# Designing a minibinder against a dioxygenase beta subunit

The target is the aromatic-ring-hydroxylating dioxygenase subunit beta from Immundisolibacter.

Target sequence: MSPEQALTTGSALLYRQGRLLDERRWQEWLDLFTEDCEYWVPAWLSEQRQTEDPDTQVSLIYYDLRSRLADRVWRVQSGTSVASDPMPRTCHAITNIQVDEAGDDAIRLFAAFRVDYHWRAQSQAYFGHYQHTLRRDGADWRITRQKISVLNDYIPTLLDFYLV

Starting binder: SEEMVKKLVKILKKADRAMDEFYHDPDSPEVIKELEKLLKELERQYEEIERENKDGEDYEYIGALLMIRNTIEEIEDVLERYKERQQ

This is the structural model for those sequences.
Amino acid sequence: MSPEQALTTGSALLYRQGRLLDERRWQEWLDLFTEDCEYWVPAWLSEQRQTEDPDTQVSLIYYDLRSRLADRVWRVQSGTSVASDPMPRTCHAITNIQVDEAGDDAIRLFAAFRVDYHWRAQSQAYFGHYQHTLRRDGADWRITRQKISVLNDYIPTLLDFYLV
Amino acid sequence: SEEMVKKLVKILKKADRAMDEFYHDPDSPEVIKELEKLLKELERQYEEIERENKDGEDYEYIGALLMIRNTIEEIEDVLERYKERQQ
């Protein structure tokens, strides 16, 4: 696969991911992932270093299977969380998409993101970078790893998958 | 210490899984009992980490305290919902 083909494929998937989250199409969002995916928002150890091992260091969000993401989606859909009552209105802006590696069965991507959200008469944002690993599944590509580096060093109480 | 944070990470994972179990089976006394146990354990962890973070400047401890606080709040919300359902 050429770098140009990988960029086209990767960009389409990342833009679709952002749109699915903004439109609250949770099942279609989950279907973007492999069953064995890793979904990770590390915490910060210092001004310059993030969490390196989710088993022994704190993460803001960490799931090592799609079924765990699905359980989190289930909790949000139940309408019983303070954070999801009401659901924030969100705008995912994904930019600066670059291919770090392109192979026949795997693509690695870098991207910048900013999510503006409006919740209970307040507007806030999270911003940072994505690192995606995509794995080929027949004619499709699915996310097998997503690492989300949130650069805001003050973390408010409202942080969940639909805000990053 | 690294051991203290490693222990916390395990407790946080257990709490998240127990809350998922509650949302799938909200009438389970066993799940509620587990959440009450985890709440007390998280409160103890909060105090221990806060004591070690005297200057309030350790980034990992700040993150840990935030995650403990958020998890405690989620457990307390679950416990309140359970009590209301039992009325």

All structures and outcomes here are predictions from a structural model, and none has been measured.

## The acidic loop and the arginine-rich helix

What does K13->Q, in binder helix 1, do to the starting design, which serves as the first reference?

Prediction: The mutant scores about level with the reference. K13 forms a salt bridge with target D55, whereas the neutral glutamine only grazes target P54. The bridge appears dispensable, perhaps because water competes for exposed charges.

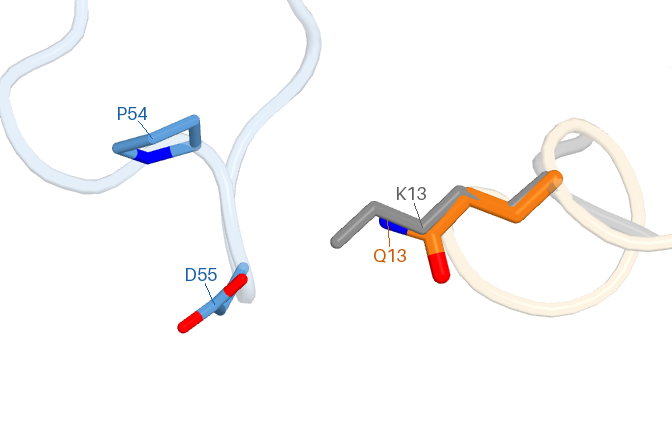
Binder mutation K13->Q near target P54 and D55, with the old side chain gray, the new one orange and target residues blue. Only one of the repeated predictions is pictured each time, with dashes for its possible hydrogen bonds; a bond that most other predictions lack is treated as absent in the text.

How does the binder fare with V5->I and D16->E in helix 1, plus M67->L and E74->W in helix 3?

Prediction: It scores far below the reference. Binder residue 5 moves from target Q57 to V58, and residue 67 loosens its contact with target L60. E16 lies against target Y63, giving up the salt bridge and backbone hydrogen bond that D16 makes with target R75. W74 rests on target R72 and R75 but cannot pair with their charges as E74 does. Binder D20 also loses its bridge to R75, and Y23 loses target T80. Leaving these arginines without acidic partners is a plausible cause, though no mutation is isolated.

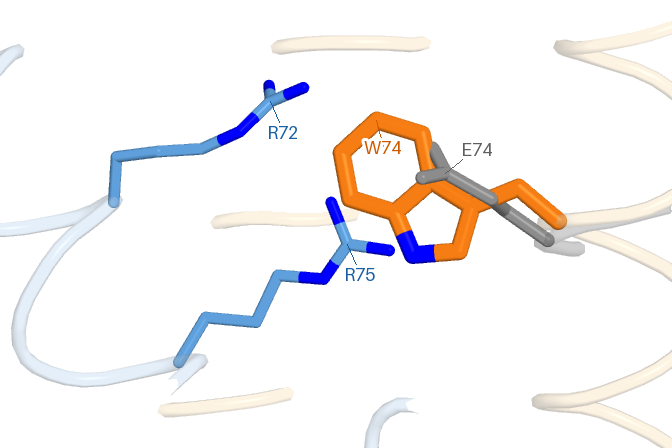
Binder E74->W beside target R72 and R75.

What follows from reversing a charge in helix 3 with D77->K?

Prediction: Predicted affinity is essentially unchanged. D77 skims target T80 and V82, and K77 skims target D85. Elsewhere, binder R17 gains contact with target R68, and binder R81 hydrogen-bonds to the backbone of target S78, without evident benefit. Position 77 seems peripheral enough to accept either charge.

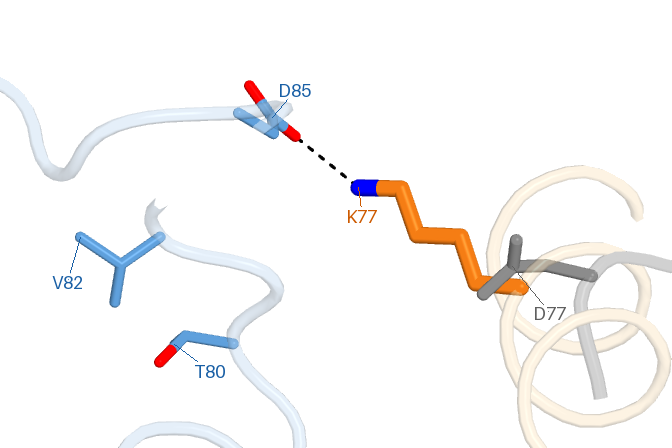
Binder D77->K with target T80, V82 and D85.

## Around target V58 and L60

What happens when G63->A adds a methyl group to helix 3?

Prediction: Predicted affinity increases, and this mutant becomes the reference. Glycine barely reaches target V58, while alanine lightly touches target A43, V58 and L60. Binder E60 now packs against V58 and hydrogen-bonds to its backbone, and binder R17 meets target R68. The methyl probably fills a small hydrophobic gap, and alanine may also steady the helix better than flexible glycine.

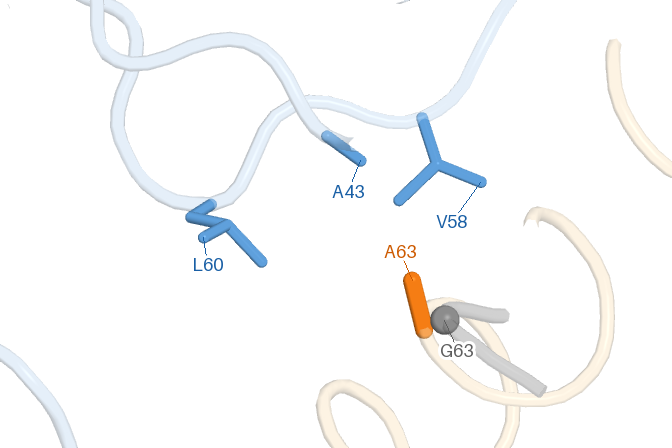
Binder G63->A among target A43, V58 and L60.

Does K6->T, near the beginning of helix 1, matter?

Prediction: It makes little difference to the score. Both side chains lie against target T56, suggesting that this contact needs neither lysine's length nor its charge. Binder Y23 loses contact with target W74 at no apparent cost.

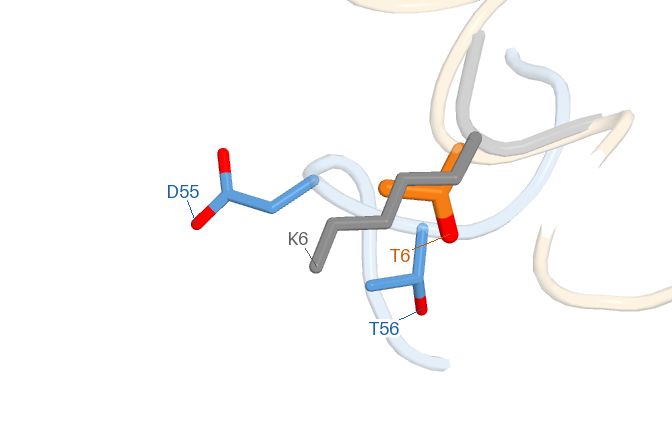
Binder K6->T beside target D55 and T56.

What is the effect of E2->R and D20->P in helix 1, together with E60->F and A63->I in helix 3?

Prediction: The mutant falls far below the reference. The model cannot place it reliably, so its contacts are unknown. In the reference, E2 brushes target T56, D20 pairs with target R75, E60 sits against target L45, T51 and V58, and A63 lies by target A43. Proline may disrupt helix 1, and the larger side chains at 60 and 63 may crowd the interface, but these possibilities cannot be separated.

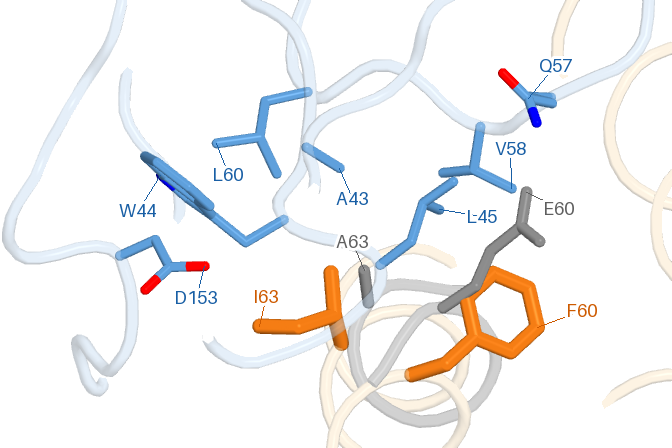
Binder E60->F and A63->I, with target residues including A43, L45, V58 and L60.

## The W44 loop and the charged helix

How does removing a hydroxyl from helix 3 with Y59->F affect the binder?

Prediction: The two versions score about the same. Phenylalanine keeps tyrosine's packing along target W44, L45, S46 and E47 and loses the hydrogen bond to E47. That bond therefore seems to add little.

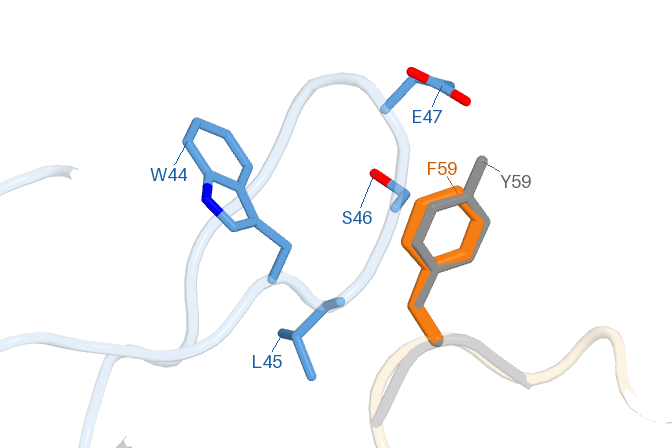
Binder Y59->F along target W44, L45, S46 and E47.

What does E74->L, in helix 3, do on its own?

Prediction: Predicted affinity decreases. The glutamate forms a salt bridge with target R72, while leucine makes only glancing contact with target R75. Binder R81 also loses its hydrogen bond to the backbone of target G79. This positively charged patch appears to prefer an acid to a hydrophobic side chain.

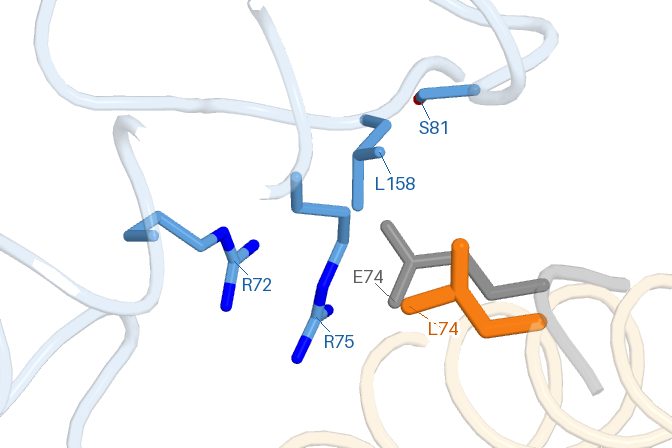
Binder E74->L near target R72 and R75.

And what of D20->K, a charge reversal in helix 1?

Prediction: There is a large drop in predicted affinity. D20 lies against target D71, a like charge, but forms a salt bridge with target R75. With lysine the binder shifts, and K20 pairs with target D64 and rests on L65. Binder D16 trades R75 for target R68 and comes close to the like-charged D64, while binder V5 leaves target Q57. A positive charge beside R75 probably destabilizes the original arrangement, and the new bridges do not compensate.

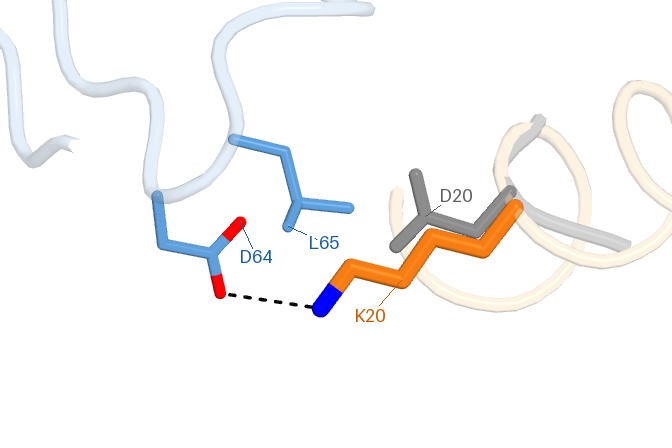
Binder D20->K with target D64 and L65, the old binder superimposed on the new pose.

## The interface rim and the loop-facing surface

Does the conservative R69->K, in helix 3, change anything?

Prediction: The mutant scores on a par with the reference. Neither side chain makes lasting contact with the target, and the charge is preserved, so the interface has little reason to respond.

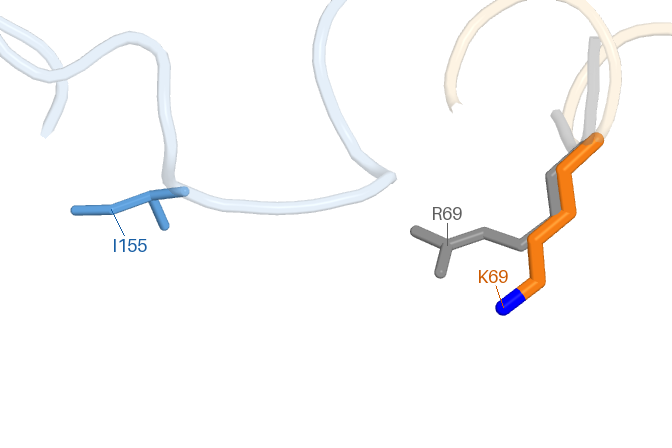
Binder R69->K with target I155.

How do E2->K and V5->F in helix 1 combine with E60->A and E74->M in helix 3?

Prediction: Together they score far below the reference. Binder residue 2 still just brushes target T56. F5 gives up valine's packing on target Q57 for faint contacts with T56 and V58. A60 keeps target L45 but loses T51 and V58, including the backbone hydrogen bond. M74 loses the bridge to target R72, echoing the leucine mutant. Binder V9 and M67 gain contact with V58, apparently too little to offset losses that cannot be assigned to one mutation.

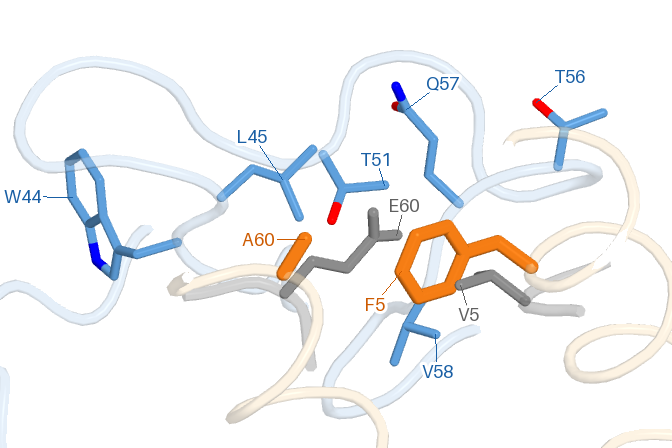
Binder E60->A and V5->F, with target residues including L45, T51, Q57 and V58.

What comes of V5->A and D20->E in helix 1, with A63->F and D77->R in helix 3?

Prediction: The combination lowers predicted affinity. F63 packs against target A43, W44 and L60, and R77 forms a salt bridge with target D85. However, A5 loses target Q57, E20 pairs with target R68 instead of R75, and binder E60 loses its hold on target V58. The phenyl ring may displace E60, though the other mutations could also account for the decline.

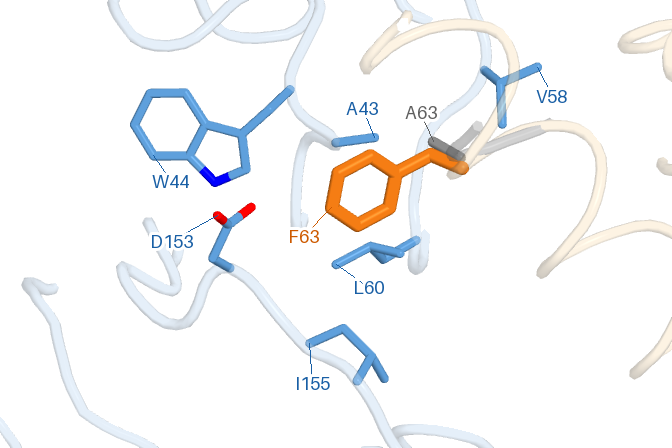
Binder A63->F, with target residues including A43, W44, V58 and L60.

Where does a mutant with D20->A in helix 1 and E60->K, A63->T and M67->F in helix 3 stand?

Prediction: It ranks far beneath the reference. F67 extends methionine's contact with target L60 to V58 and P156. But A20, still against target D71, has no polar group for R75. K60 only grazes target L45 and loses the bond to V58, and T63 lightly touches target A43 and W44. The losses at binder positions 20 and 60 may outweigh the added hydrophobic packing, although neither is tested alone here.

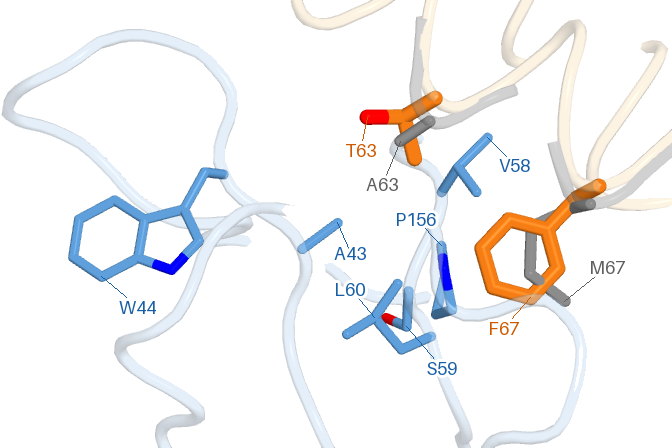
Binder M67->F and A63->T, with target residues including A43, V58, L60 and P156.

## Contacts with target E47, D71 and R75

What results from M19->L in helix 1, alongside Y59->K, A63->P and R81->E in helix 3?

Prediction: The score stays close to the reference. L19 lies against target R75, as methionine does. K59 exchanges the ring's packing for a salt bridge with target E47, and the compact P63 sits against target A43. E81 keeps contact with target T80 but loses the bond to G79. Binder E60 lets go of target V58, while binder V9 gains it and D16 hydrogen-bonds to target Y63. Gains and losses may cancel, but the contacts do not explain why a helix tolerates this proline.

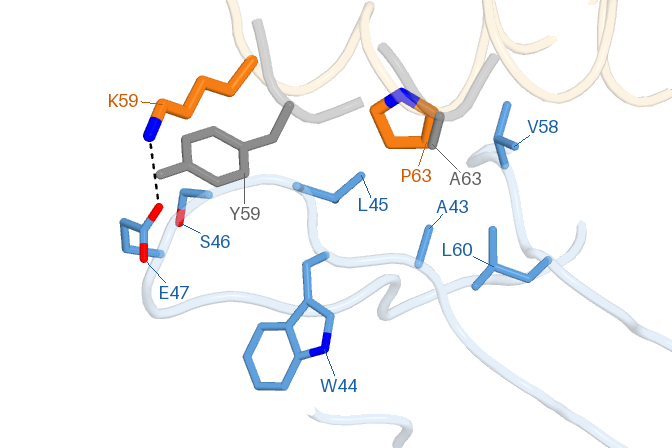
Binder Y59->K and A63->P, with target residues including A43, W44, L45 and E47.

How does the binder respond to K6->A, D20->S and H24->Y in helix 1, plus L66->Y in helix 3?

Prediction: The mutant scores above the reference and replaces it. A6 keeps contact with target T56, and Y66 with target I155. S20 hydrogen-bonds to target R75 without placing a negative charge beside target D71. Y24 hydrogen-bonds to D71, which histidine barely reaches in the reference, and binder D16 gains packing and a hydrogen bond with target Y63. Relieving repulsion while keeping a partner for R75 is a plausible explanation, but the credit belongs to the set.

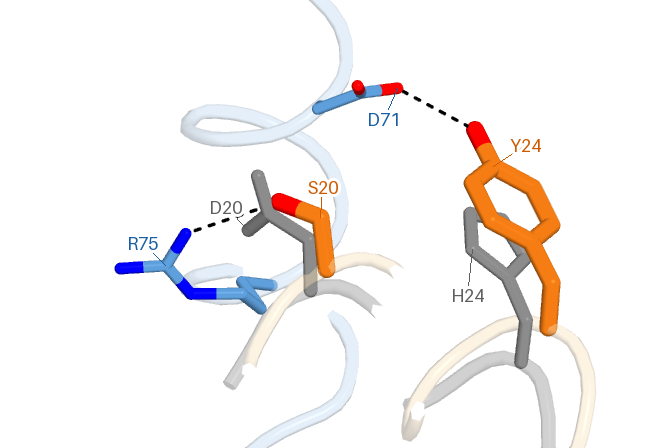
Binder D20->S and H24->Y beside target D71 and R75.

## What this target wants from a binder

This last mutant is the best design, carrying K6->A, D20->S, H24->Y, G63->A and L66->Y. It scores far above the starting binder, and its interface is modelled with confidence.

Final binder: SEEMVAKLVKILKKADRAMSEFYYDPDSPEVIKELEKLLKELERQYEEIERENKDGEDYEYIAALYMIRNTIEEIEDVLERYKERQQ

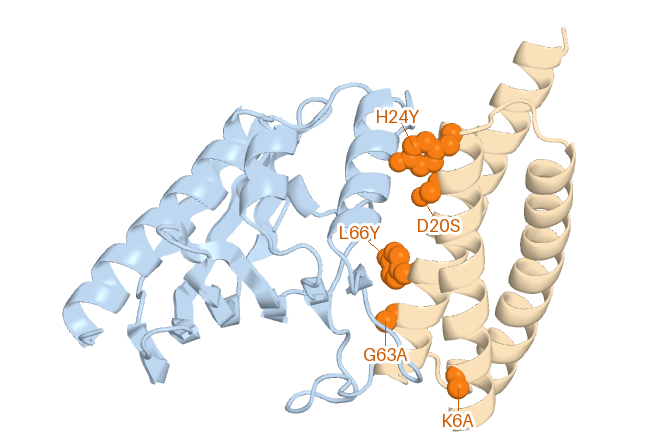
The final complex, with the target pale blue, the binder pale orange and side chains that differ from the start shown as orange spheres.

At the target's charged helix, the predictions favor acidic binder residues at 16 and 74, facing target R75 and R72. The evidence is most direct for E74. They also favor a set including the small, neutral hydrogen-bonder S20 and a tyrosine at 24 that reaches target D71.

Along the target's loops and strands, they favor alanine over glycine at binder position 63, with E60 hydrogen-bonding to the backbone of target V58. The best design also packs V5 and V9 against target Q57, M67 against target L60 and Y66 against target I155. Either tyrosine or phenylalanine suits binder position 59, and positions 6, 13, 69 and 77 tolerate the substitutions tried.

The predictions argue against lysine at binder position 20 and hydrophobic replacements for E74. Proline at 20, bulky or branched residues at 63, and replacements for V5 or E60 also warrant caution, though they appear only in combined mutants.